Biochemist: The target is an ABC transporter substrate binding protein from an unclassified Bradyrhizobium.

Target sequence: MAKGSPNALLVINDATIIDMRERIASLALSHRIPVFSSIPEMTDVGGIVGYGTPRADLYRRSAYYVKRILDGAQPADLAVEQPTRIELSIDLKTAKALGITIPDTLLARADRVIE

Starting minibinder: MSKLMRKFKEFFEKNGDQGIEEFLEEIEEDEDLSEEEKTIFEIAAMMKFFGFGEEQIEAFLALFD

Backbone model:
């Protein structure tokens, strides 16, 4: 635990890391290491805070963009028309199990809270 | 250095030596931060509390520039 490491783990969005998220969260939790992530869905597998664009939204937006381009839209215009949504997800149950207090101000900003 | 990290560092230099609760209050009371920036800065403050280094916090903040 002490090899230059923080008391917590940060998981940033990457295709390989997304596929491994359950294994990463399980390993971190077995060592009582809280997980912060840019992947909101990380809280579904034991991360305590996830802040970013949901993977489901990214997949849905990709299909939408493909349809728009096939219908004649210019790709540059699509980014302006449908901005990326950012979601804050908090797993309060896991935070409590780890003895971590989530600030009330951050909880009030959450789009989803797992209790 | 990302724009958000620069802004967070400036904010922390002015407000950061007072403890986590007071720092969070300064974030919430700030008139120039957007609501999204407040959320991002509160997460960054938690990361700092848990011992994340400047490079790790910057990697996170850079995602939202």
């Amino acid at each position: 635990m002490a090899k230059g490491s923080p008391n917590a783990l940060l998981v940033i969005n990457d295709a390989t890391i997304i596929d491994m998220r359950e294994r990463i969260a399980s390993l971190a939790l077995s060592h009582r290491i809280p997980v912060f992530s840019s992947i909101p869905e990380m809280t579904d597998v034991g991360g305590i805070v996830g802040y970013g664009t949901p993977r489901a939204d990214l997949y849905r937006r990709s299909a939408y963009y493909v349809k728009r381009i096939l219908d004649g839209a210019q790709p540059a215009d699509l980014a302006v028309e449908q901005p990326t949504r950012i979601e804050l997800s908090i797993d309060l149950k896991t935070a409590k199990a780890l003895g971590i207090t989530i600030p009330d101000t951050l909880l009030a900003r959450a789009d989803r809270v797992i209790e | 250095m990302s724009k958000l990290m620069r802004k967070f560092k400036e904010f922390f230099e002015k407000n950061g030596d007072q403890g986590i609760e007071e720092f969070l209050e300064e974030i919430e009371e700030d008139e120039d931060l957007s609501e999204e920036e407040k959320t991002i800065f509160e997460i960054a403050a938690m990361m700092k509390f848990f011992g994340f280094g400047e490079e790790q916090i910057e990697a996170f903040l850079a995602l939202f520039d």

Structural biologist: All structures and outcomes here are computed, not measured by experiment.

Biochemist: Is the binder's glutamate 35 to glutamine mutant worse than the starting design?

Structural biologist: Yes, it is predicted to bind less well. Glu35, in helix 3, makes a salt bridge and a backbone hydrogen bond with target Arg109. Glutamine removes the charge, but the mutant has no reliable pose to explain the loss. The start remains our working design.

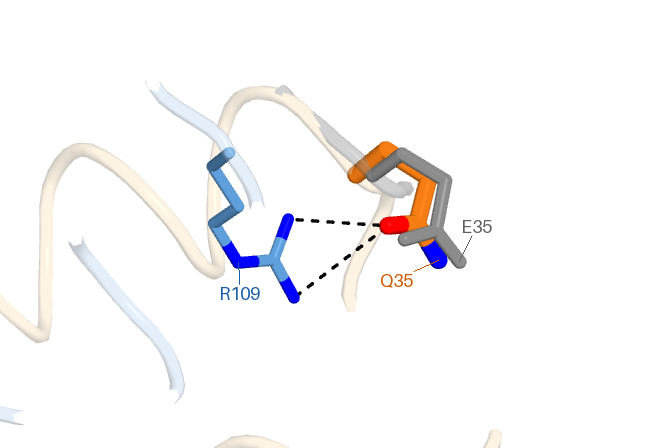
Glutamate 35 to glutamine by target Arg109, with the old side chain gray, the new one orange and target residues blue. The close-ups each come from a single predicted structure, whose polar contacts are dashed; the text goes by what most predictions agree on, which may be fewer bonds.

Biochemist: Rank isoleucine 43 to threonine against the working design.

Structural biologist: The working design is predicted to bind far more strongly. Ile43, in helix 3, rests against target Val49, Tyr51 and Leu106. The mutant cannot be placed confidently, but smaller, polar threonine probably suits this hydrophobic patch poorly.

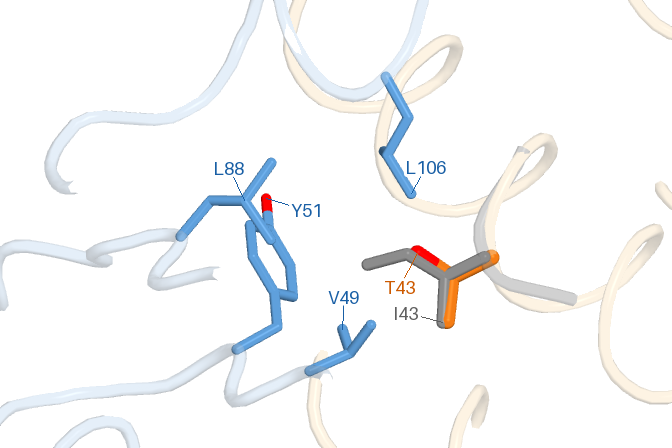
Isoleucine 43 to threonine, overlaid on the earlier pose, with target Val49, Tyr51 and Leu106.

Biochemist: What do leucine 24 to tyrosine and phenylalanine 52 to tyrosine do together?

Structural biologist: Nothing notable; the predicted interaction holds. Position 24, in helix 2, still touches target Pro103. Loop residue 52 keeps target Ala8, Leu9, Leu10 and Phe36, adding hydrogen bonds to the Leu9 and Phe36 backbones. Losses elsewhere, including binder Met47 against target Leu10, may offset that. Neither substitution is kept.

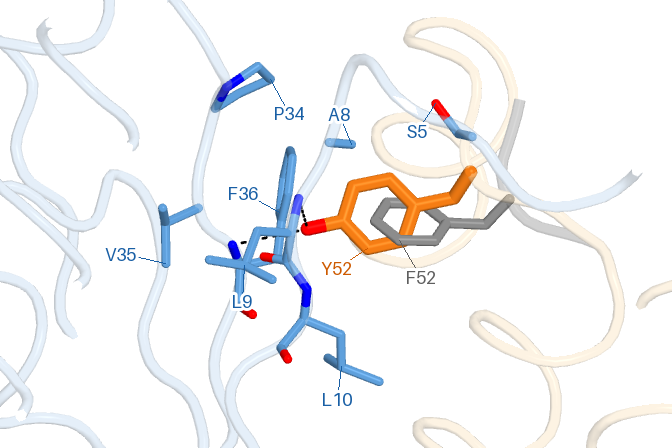
Phenylalanine 52 to tyrosine among target Ala8, Leu9, Leu10 and Phe36.

Biochemist: Where does glutamate 35 to tyrosine stand?

Structural biologist: Far behind the working design in predicted binding. A bulky ring replaces the carboxylate paired with target Arg109 and may fit badly, though no dependable pose shows it.

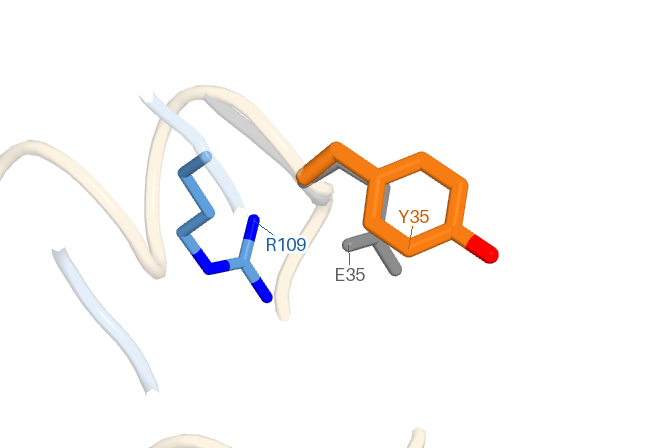
Glutamate 35 to tyrosine, overlaid on the earlier pose, beside target Arg109.

Biochemist: Is isoleucine 40 to valine, with phenylalanine 52 to tyrosine, worse?

Structural biologist: Yes, its predicted binding is weaker. Ile40, in helix 3, leans on target Tyr51, and shorter valine might reach it less well. Tyr52 was tolerated in another pairing, but neither substitution is isolated, and the new contacts are uncertain.

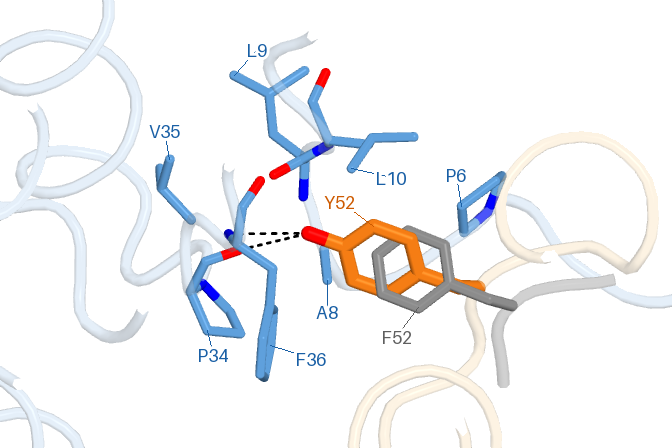
Phenylalanine 52 to tyrosine near target Ala8, Leu9, Leu10 and Phe36.

Biochemist: How does isoleucine 20 to leucine, with phenylalanine 50 to tyrosine, rank?

Structural biologist: The mutant appears stronger in the predictions and becomes the working design. Ile20, in helix 2, had no steady contact, while leucine grazes target Pro103. In helix 3, Phe50 touched target Ala8, Pro34, Phe36 and Ile100; tyrosine keeps Ile100 and hydrogen bonds to the Thr101 backbone. Either substitution could account for the gain.

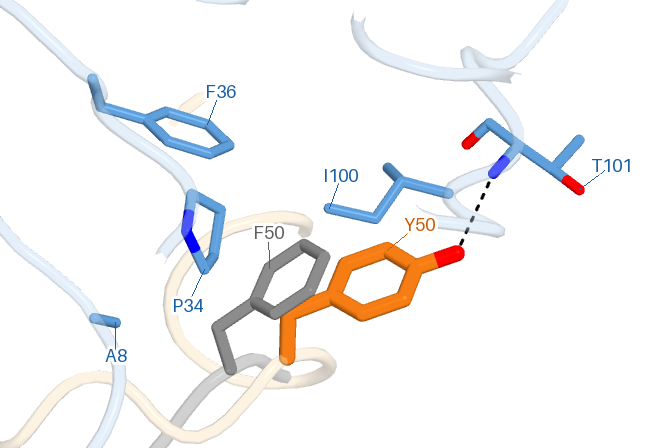
Phenylalanine 50 to tyrosine with target Phe36, Ile100 and Thr101.

Biochemist: What does phenylalanine 52 to methionine do?

Structural biologist: It tightens the modelled interaction and is carried forward. Methionine meets the same target residues, Ala8, Leu9, Leu10 and Phe36, so the contacts alone don't explain it. A flexible chain may settle into this nonpolar surface more easily than a rigid ring.

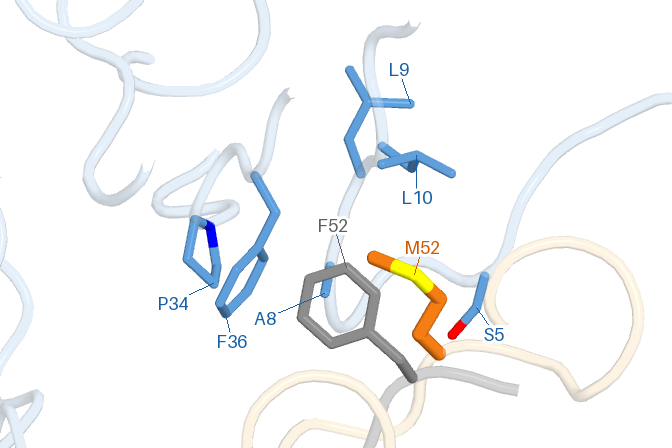
Phenylalanine 52 to methionine among target Ala8, Leu9, Leu10 and Phe36.

Biochemist: Where does glutamate 42 to arginine fall?

Structural biologist: Far behind, by prediction. Glu42, in helix 3, hydrogen bonds to target Thr105 and forms a salt bridge with Arg109. No trustworthy pose emerges for the mutant, but a positive charge facing Arg109 would probably be repelled.

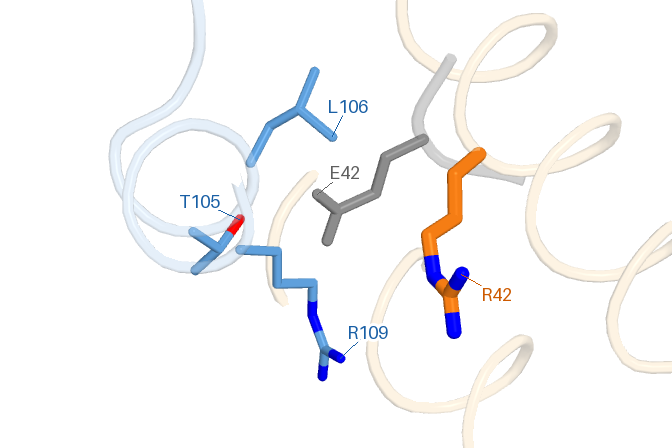
Glutamate 42 to arginine near target Thr105, Leu106 and Arg109.

Biochemist: Is tyrosine 50 to valine worse?

Structural biologist: No, it is predicted to be equivalent. Valine keeps target Ile100 and adds Phe36, suggesting that nonpolar contact suffices here without a ring or hydroxyl. The working design retains Tyr50.

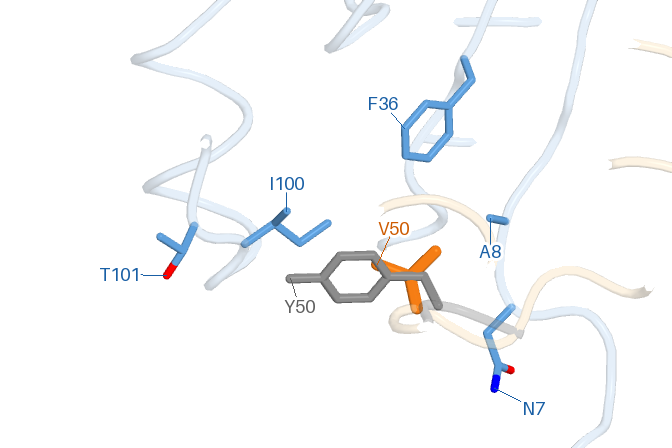
Tyrosine 50 to valine with target Phe36 and Ile100.

Biochemist: Rank the binder's glycine 51 to valine.

Structural biologist: The working design is expected to bind much more strongly. Gly51, in the loop after helix 3, only brushes target Asn7, whereas valine presses against it. Added contact doesn't explain a loss; perhaps the loop needs a backbone shape that glycine adopts easily.

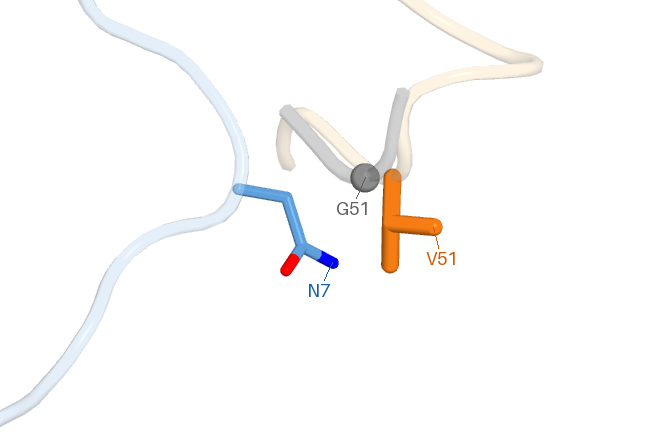
Glycine 51 to valine beside target Asn7.

Biochemist: What does threonine 39 to glutamine do?

Structural biologist: It greatly loosens the predicted interaction. Thr39, in helix 3, touches target Tyr51 and Arg109 and hydrogen bonds to the arginine. Glutamine touches both but bonds to Tyr51 instead. A short side chain holding Arg109 may suit this spot better.

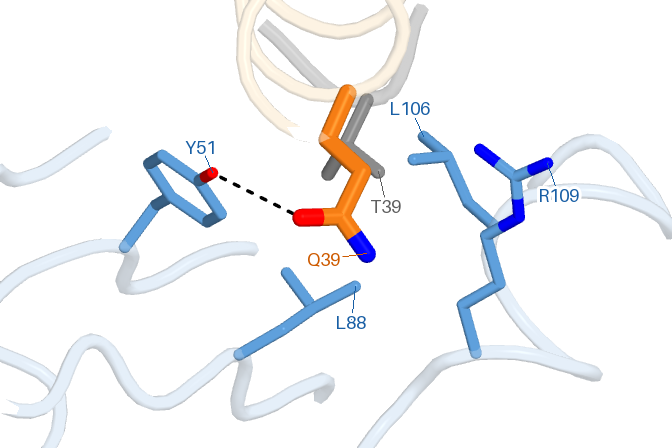
Threonine 39 to glutamine with target Tyr51 and Arg109.

Biochemist: Where does isoleucine 43 to arginine, with leucine 63 to phenylalanine, stand?

Structural biologist: Far behind in the predictions, with no convincing placement. Leu63, in helix 4, only skims target Ile12 and Ser38. Burying charge against target Val49, Tyr51 and Leu106 is the likelier problem, given threonine's result at 43, but the pair isn't separated.

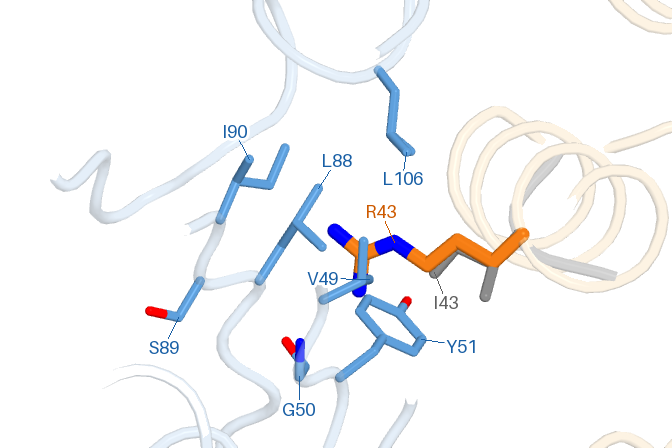
Isoleucine 43 to arginine, overlaid on the earlier pose, with target Val49, Tyr51 and Leu106.

Biochemist: Is phenylalanine 64 to isoleucine worse?

Structural biologist: Yes, computed binding weakens. Both side chains reach target Tyr51 from helix 4. I infer that an aromatic ring makes the better partner for that tyrosine.

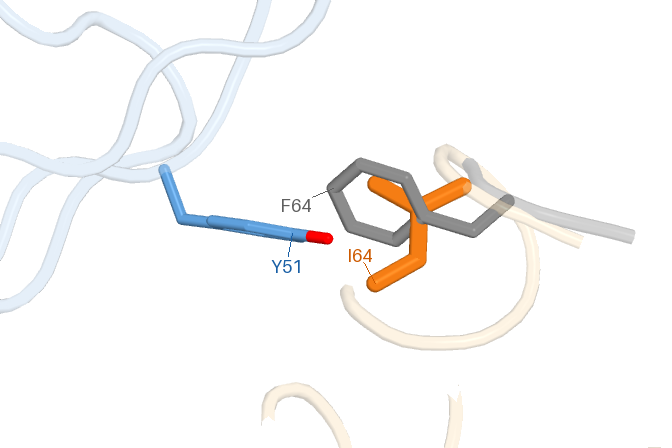
Phenylalanine 64 to isoleucine beside target Tyr51.

Biochemist: How does glutamate 42 to phenylalanine, with leucine 63 to serine, rank?

Structural biologist: The working design is predicted to be far stronger. Phe42 trades glutamate's polar bonds for packing against target Thr105, Leu106 and Arg109, while Ser63 loses the light touch on target Ile12. Binder Phe60 also leaves target Tyr51. A stiff ring at 42 or lost nonpolar bulk at 63 could be responsible.

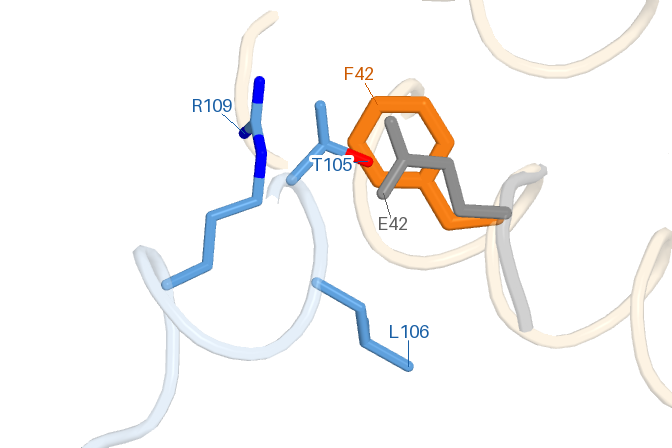
Glutamate 42 to phenylalanine with target Thr105, Leu106 and Arg109.

Biochemist: What does the binder's glycine 51 to glutamine do?

Structural biologist: It loosens the modelled interaction, despite a new hydrogen bond to target Asn7. The drop is smaller than with valine, which fits a loop that prefers glycine and particularly resists branching near its backbone.

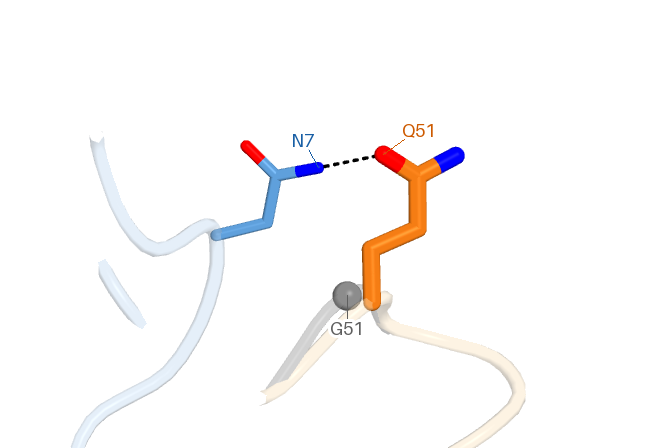
Glycine 51 to glutamine beside target Asn7.

Biochemist: Where does glutamate 42 to methionine stand?

Structural biologist: Ahead in predicted binding, so it becomes the working design. Methionine gives up the target Thr105 hydrogen bond and Arg109 salt bridge to lie against Thr105, Leu106 and Arg109. Binder Leu20 also settles onto target Pro103. Phenylalanine met the same residues from position 42, so flexibility may matter, although Ser63 clouds that comparison.

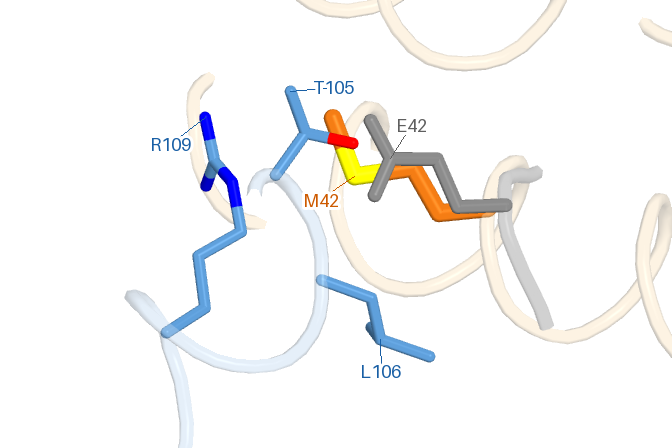
Glutamate 42 to methionine with target Thr105, Leu106 and Arg109.

Biochemist: Is lysine 38 to arginine, with glutamine 56 to tyrosine, worse?

Structural biologist: Yes, it is expected to bind more weakly. Position 38, in helix 3, still holds a positive charge against target Arg109. In helix 4, Gln56 grazed target Ala8 and Leu10, whereas tyrosine contacts Lys3. These contacts don't reveal which substitution costs more.

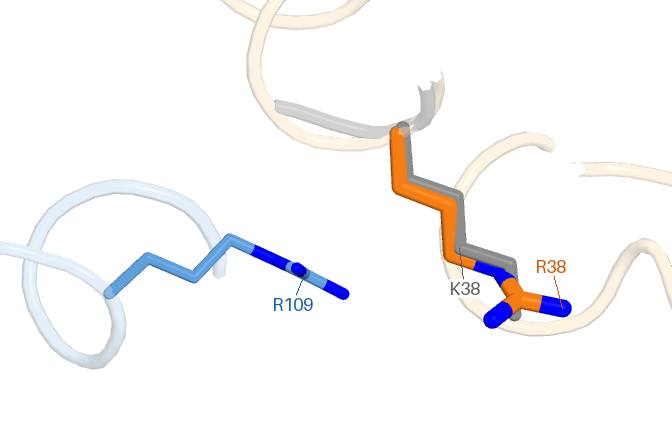
Lysine 38 to arginine beside target Arg109.

Biochemist: Rank glutamate 35 to proline, with methionine 46 to leucine.

Structural biologist: It looks equivalent to the working design in the predictions, and is not kept. Pro35 loses the salt bridge to target Arg109 but retains the backbone hydrogen bond, so the charge seems dispensable in this pairing. Leu46, in helix 3, keeps target Phe36 and Ile102 but loses Pro103 and Leu106. New contacts elsewhere, including binder Tyr50 bonding to the target Thr101 backbone, may compensate.

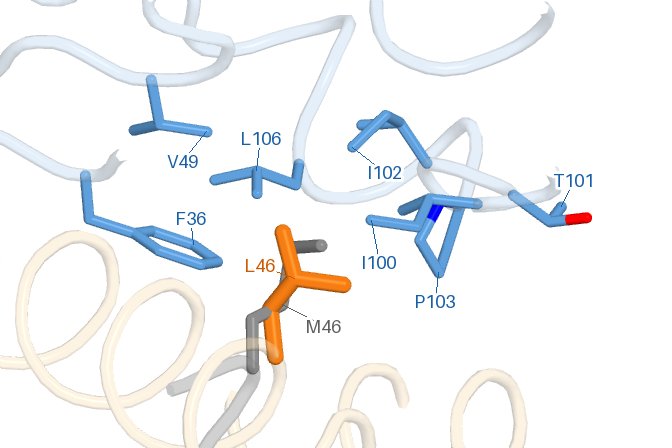
Methionine 46 to leucine with target Phe36, Ile102, Pro103 and Leu106.

Biochemist: Which design is best overall?

Structural biologist: The one carrying isoleucine 20 to leucine, phenylalanine 50 to tyrosine, phenylalanine 52 to methionine and glutamate 42 to methionine. It is predicted to bind far better than the start, with a confidently modelled interface.

Final sequence: MSKLMRKFKEFFEKNGDQGLEEFLEEIEEDEDLSEEEKTIFMIAAMMKFYGMGEEQIEAFLALFD

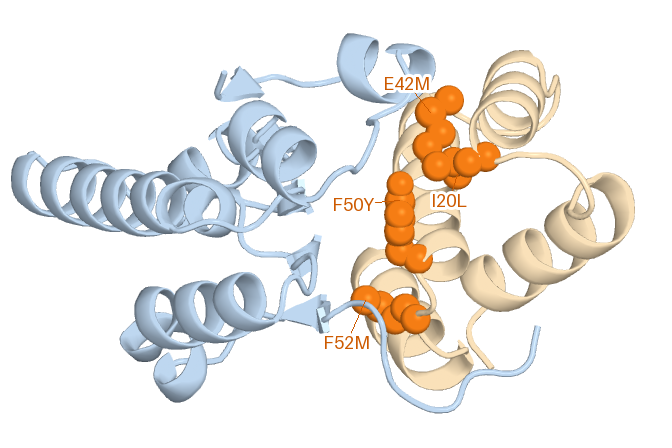
The final complex, with the target pale blue, the binder pale orange and side chains that differ from the start as orange spheres.

Biochemist: What does this target want from a binder?

Structural biologist: The predictions favor a largely nonpolar face centered on helix 3. Binder Ile43 covers target Val49, Tyr51 and Leu106, with Ile40 and aromatic Phe64 also meeting Tyr51. Binder Met46 and Met47 cover target Phe36, while tyrosine or valine at 50 serves for target Ile100. Flexible methionine is favored at 52, against target Ala8 to Leu10, and at 42, against target Thr105, Leu106 and Arg109. Around that arginine, the predictions favor short, polar Thr39 and glutamate at 35, though proline there is tolerated alongside Leu46.

They disfavor a polar side chain at 43, positive charge at 42, glutamine or tyrosine at 35, glutamine at 39, and replacing the loop's Gly51. An extra hydrogen bond alone is no assurance of better predicted binding.